Side-chain changes in a minibinder against a bulb-type lectin domain

The target was a bulb-type lectin domain-containing protein from Percomorphaceae.

Target sequence: MSNNKEWKAIFQEDGNFVIYGWKPVWASDTCGSDVVRLIMQADCNLVMYNQCGTPRWHTNSWQQGSHVCRLQLTDDGKMLVYKNSSEMWSSANSKGMK

Starting binder sequence: DVLDLELRPGERIELDIDSNGDFEKIRYRLKSGDVIEIEFEYDRDGNISYARARRYRNGRPILEESLRERLAKSELSRIALRFFRRFLRNQ

In silico complex, binder last:
Amino acid sequence: MSNNKEWKAIFQEDGNFVIYGWKPVWASDTCGSDVVRLIMQADCNLVMYNQCGTPRWHTNSWQQGSHVCRLQLTDDGKMLVYKNSSEMWSSANSKGMK
Amino acid sequence: DVLDLELRPGERIELDIDSNGDFEKIRYRLKSGDVIEIEFEYDRDGNISYARARRYRNGRPILEESLRERLAKSELSRIALRFFRRFLRNQ
């Protein structure tokens, strides 16, 4: 990559969600699954669904009520789910839950 | 929902996220090889201030539409889906 270690998050046609730098640095490991939809939900859970609406993968970061939660990709290649200033989930210590 | 992405067979979705965690670009790579790209800009309060959709074919824009309006960040998915649907139909 020519850029300054710029990170990209790609939701791939094989169903995997991958953070790339020069090479992959994290993956949800959902390749080969029937997932077709990725939602950063108002309950602060990041969830993958199949076409029938069945959850197949999630961060398990849900909170009761409705919130404005953020999906952030940091300069060091971490993906984070935030509620306000509180970190709810990090790719640094989780692959998510199936 | 702040983000709502739907993967269609043979397609992929690329996300450019800025250092504030805001979505800068959503890029849908279509089965045809075309790319639908939706770019967002934000004001100092974190509201969406500008959105631009383009459809590229062979690296050239063939469709373009923009919106200069202050909208809550929570509207991002709705705006993106509206542009995506419109640009998909107007091939």

All structures and effects on binding described here came from computation, not from measurement.

1. Taken on its own, R12P, in the binder's second strand, was predicted to disfavor binding. Neither the starting design nor this variant could be placed reliably on the target, so contacts could not explain the result. Proline lacks an amide hydrogen and generally suits strands poorly, which may have contributed.

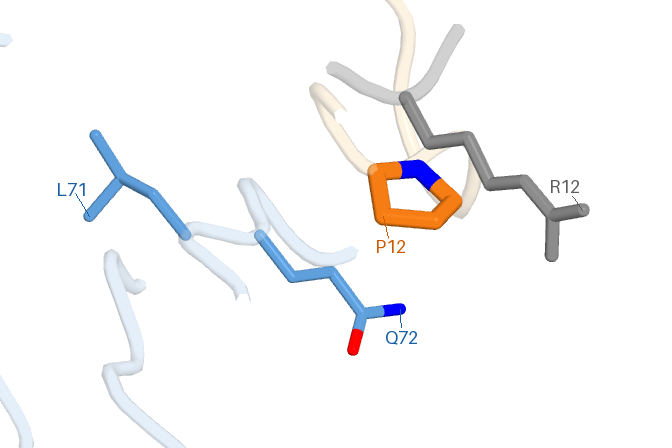
R12P near target L71 and Q72, with the old binder laid onto the new pose, the old side chain in gray, the new one in orange and target residues in blue. Only one of the repeated predictions is pictured each time, with dashes for its possible hydrogen bonds; the text goes by what most predictions agree on, which may be fewer bonds.

2. The L15Y variant's predicted affinity for the target decreased. The change put a larger ring with a polar hydroxyl on the second strand, but with the binding mode unresolved, there was no telling whether size or polarity was responsible.

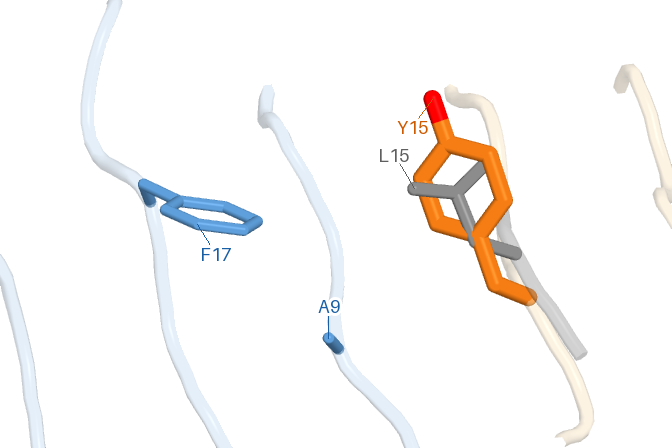
L15Y beside target A9 and F17.

3. The paired changes E11D/I17V weakened the computed affinity. Each shortened a side chain by one carbon, in a loop and in the second strand respectively. The complex remained uncertain, and the loss could not be assigned to either change.

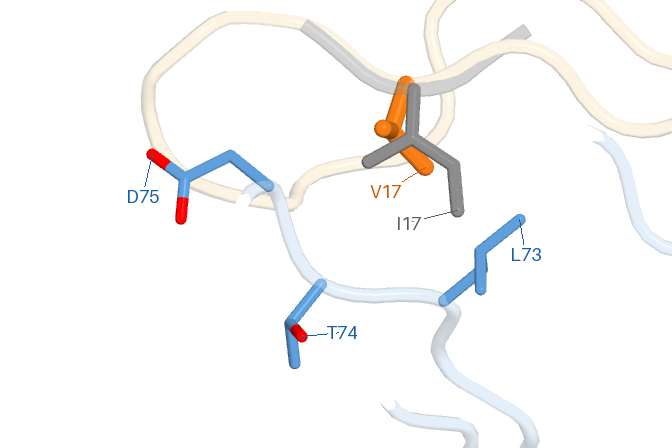
I17V near target L73, T74 and D75, with the old binder overlaid on the new pose.

4. The D4L variant was expected to bind less avidly than the running best, still the starting design. It traded a carboxylate on the first strand for a hydrophobic side chain, and again offered no dependable contacts to interpret.

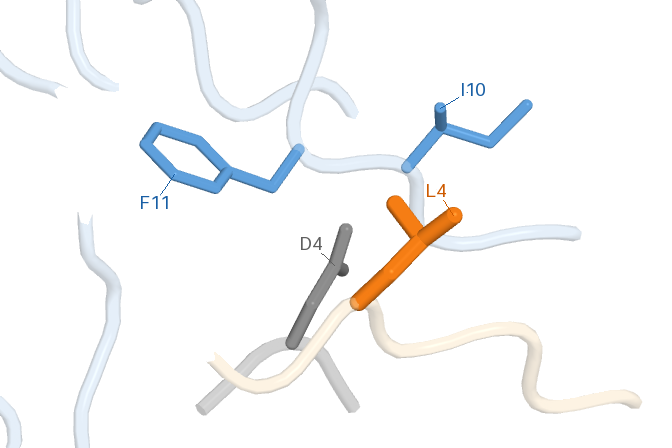
D4L near target I10 and F11, with the old binder superposed on the new pose.

5. Taken together, L5F/R12M appeared to disfavor binding in the prediction. The first strand gained an aromatic ring and the second lost a positive charge. Their effects could not be separated, and the binder still had no well-defined position on the target.

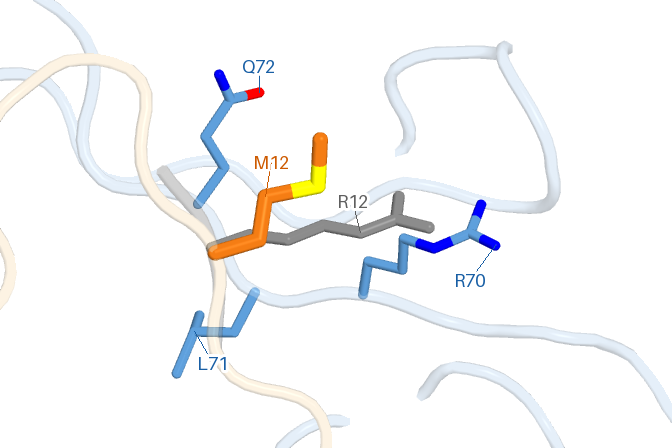
R12M near target R70, L71 and Q72, with the old binder laid onto the new pose.

6. Modelled affinity fell with N20V, and the starting design remained the running best. Asparagine can adopt loop conformations that beta-branched valine resists, so local strain was a possible cause, though the complex was too uncertain to show it.

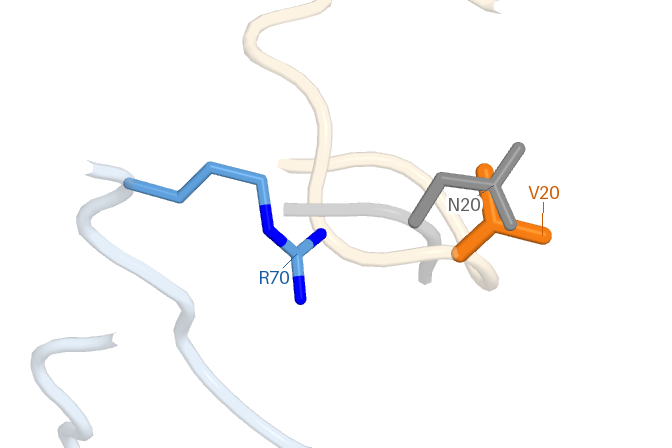
N20V beside target R70.

7. K73L, in the binder's helix, greatly improved predicted affinity and became the running best. The binder now settled into a well-defined position, with its L73 against target V68 and R70. Leucine can pack against both valine and the aliphatic stem of arginine, whereas lysine would have brought a positive charge close to R70. Relief of that repulsion, together with better packing, probably accounted for the gain.

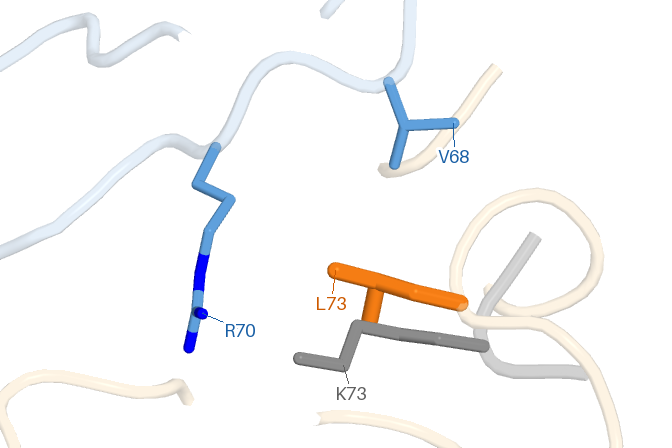
Binder K73L with target V68 and R70.

8. The D1K/L7R variant was expected to bind far less avidly than the running best and was dropped. At the binder's N-terminus, D1 had rested on target I39 and hydrogen-bonded to the backbone of A42. Binder L7, in the loop after the first strand, had packed against target F11, Q12 and V36, pairing with the V36 backbone. With both positions positively charged, the binding mode became uncertain again, and either change could have been responsible.

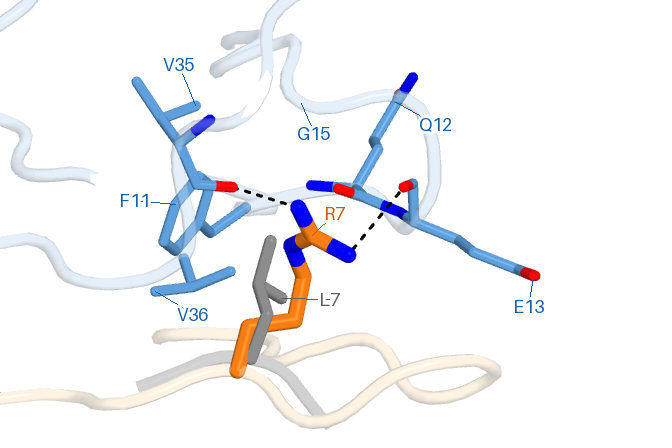
L7R among target F11, Q12, E13, G15, V35 and V36.

9. By itself, I17F was predicted to favor binding, and it was carried forward with K73L. On the second strand, isoleucine had packed only against target L73, while phenylalanine also reached target L71, Q72 and M79. The larger ring seemed to fill this mostly hydrophobic patch better, outweighing the loss of packing between binder F23 and target L71.

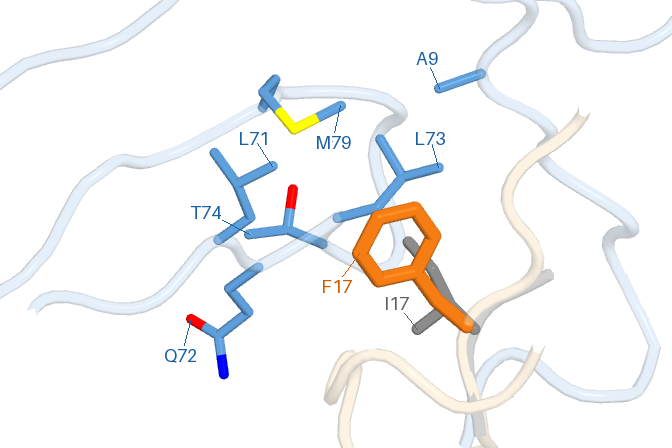
I17F among target A9, L71, Q72, L73, T74 and M79.

10. Predicted affinity was about maintained with the binder change L73V, so leucine stayed. Valine kept the packing against target V68 and R70, and the backbones of binder D18 and G46 gained hydrogen bonds to target N4 and R70 respectively, without a net benefit. This helix position apparently accepted either aliphatic side chain.

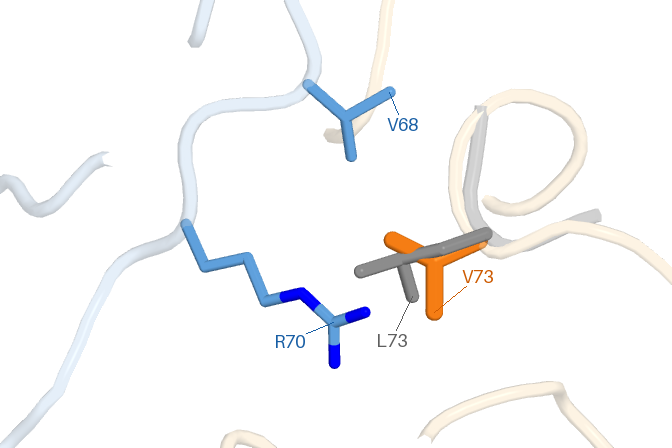
Binder L73V with target V68 and R70.

11. L3I, on the first strand, weakened the computed affinity and was not kept. Both residues paired with the backbone of target M40 and packed against M40 and L71, so the contacts did not explain the difference. Moving the branch point closer to the backbone may have made for a poorer fit.

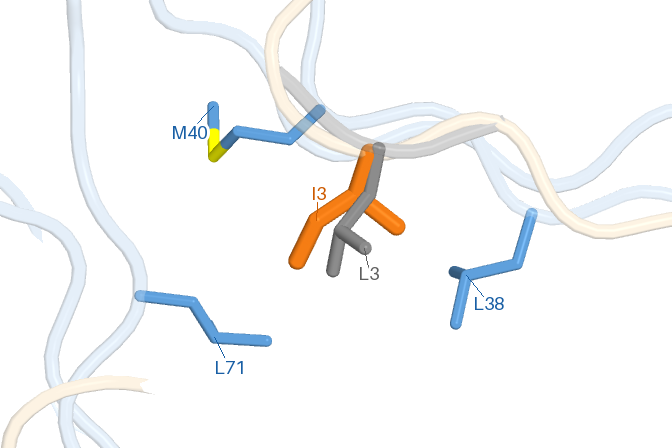
L3I beside target L38, M40 and L71.

12. The S19L variant was expected to bind much as the running best did, and was set aside. In the loop after the second strand, serine had only grazed target M1, S2, N3 and D75. Leucine packed against target K5 and made a main-chain hydrogen bond with target N3, but this firmer contact brought no clear advantage.

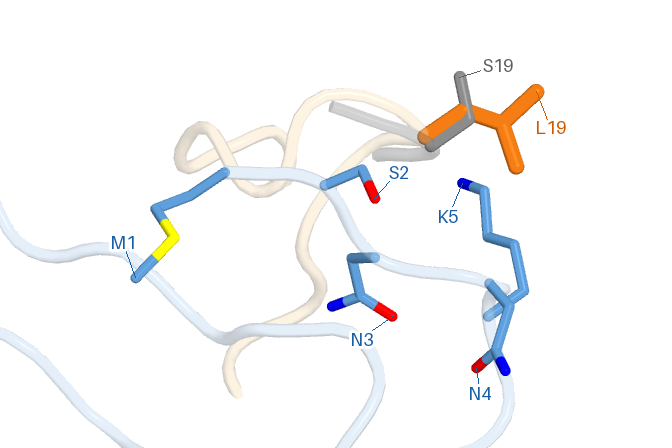
S19L near target M1, S2, N3, N4 and K5.

13. Taken together, S19F/F23I appeared to favor binding in the model, and both changes joined the running best. Binder F19 lay against the target loop residues N4 and K5, replacing serine's glancing contacts. At binder loop position 23, isoleucine only brushed target L71, as phenylalanine had, while binder F17 lost its packing with target L71 and M79. The new ring at 19 offered a plausible explanation, but neither change was tried alone.

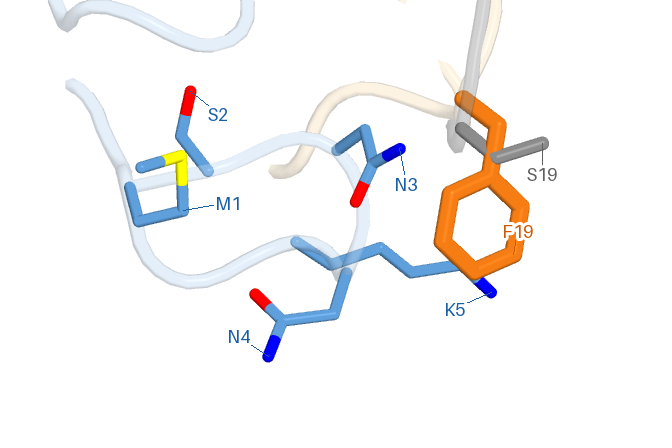
S19F near target M1, S2, N3, N4 and K5.

14. The L5K variant's predicted affinity dropped sharply, and leucine was retained. On the first strand, L5 had both packed against target L38 and paired with its backbone, whereas lysine merely skimmed target V36 and R37. The disruption spread: binder L3 lost its backbone pairing and packing with target M40, and binder L7 came away from target Q12. New contacts from binder L3 to target L38 and binder E6 to target V36 did not compensate, nor did a salt bridge from binder D16 to target K8. The cost of burying a charge probably pulled the paired strands apart.

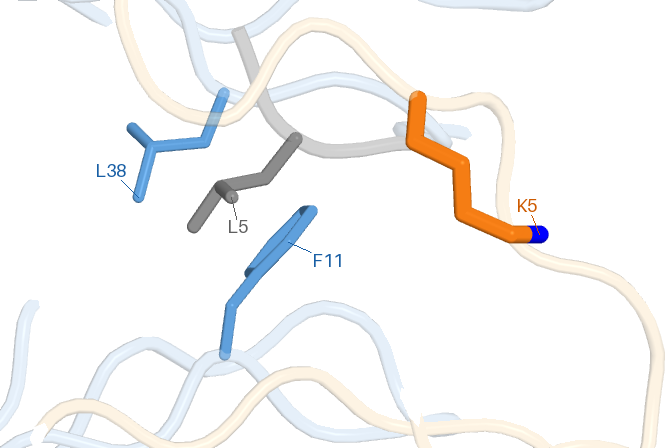
L5K beside target F11 and L38.

15. R12M left the computed affinity about as it was and was not adopted. Arginine had packed against target I10 and Q12, and methionine kept only Q12. The salt bridge from binder D22 to target R70 also disappeared, suggesting that neither it nor the charge at binder position 12 was essential.

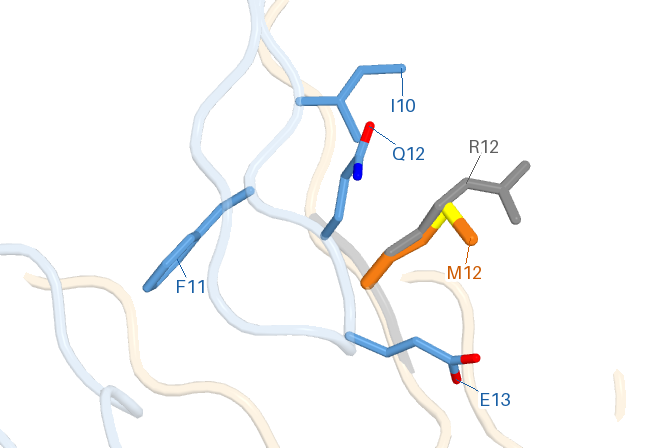
R12M with target I10, F11, Q12 and E13.

16. The L7R/R85D variant was expected to bind about as well as the running best, which stayed unchanged. Binder R7 kept the backbone pairing with target V36 and the packing against F11 and Q12, exchanged V36 packing for E13, and hydrogen-bonded to the backbones of target Q12, E13 and V35. Binder R12 gained packing and a salt bridge with target E13, and binder V2 reached target V68, but binder I13 lost its packing against target F11. Helix position 85 made no lasting contact with either side chain. Arginine thus seemed tolerable at 7, which pointed to D1K as the likelier cause of the loss in variant 8, although the background and accompanying change differed.

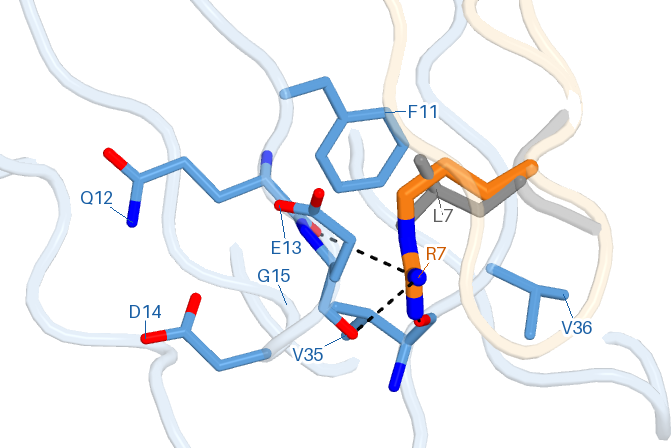
L7R among target F11, Q12, E13, D14, G15, V35 and V36.

The best design overall was variant 13, which carried I17F/S19F/F23I/K73L and was predicted to bind far better than the start, through a confidently modelled interface.

Final binder sequence: DVLDLELRPGERIELDFDFNGDIEKIRYRLKSGDVIEIEFEYDRDGNISYARARRYRNGRPILEESLRERLALSELSRIALRFFRRFLRNQ

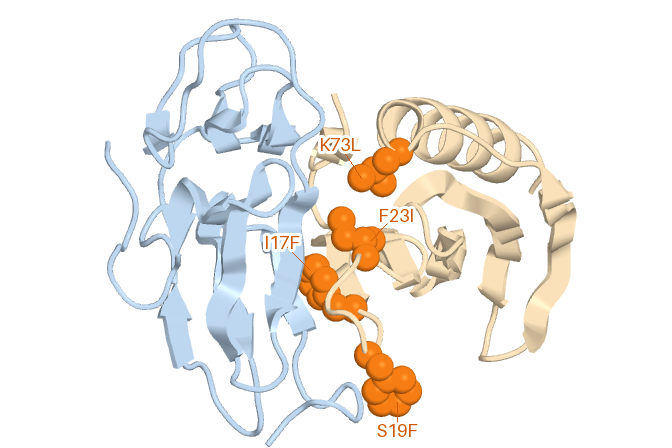
The whole final complex, with the target in pale blue, the binder in pale orange and the side chains that differ from the start as orange spheres.

Against this target, the predictions favored backbone pairing supported by hydrophobic side chains. Binder V2 and L3 paired with target M40, L5 with target L38, and L7 with target V36. On the second strand, I13 paired with target F11 and L15 with target A9, while G21 in the following loop bonded to the backbone of target L73. Binder D4, D22 and E24 added salt bridges to target R37, R70 and K5 respectively, though the D22 bridge seemed dispensable.

The clearest side-chain preferences in the binder were for leucine or valine at 73, facing target V68 and R70, and for leucine at 5, against target L38. Lysine was strongly disfavored at both. The predictions also favored phenylalanine at 17, leucine over isoleucine at 3, and F19 together with I23. Position 7 appeared to accept leucine or arginine, and position 12 arginine or methionine. On weaker structural evidence, they argued for keeping D1, D4, L15 and N20 and for avoiding proline at 12.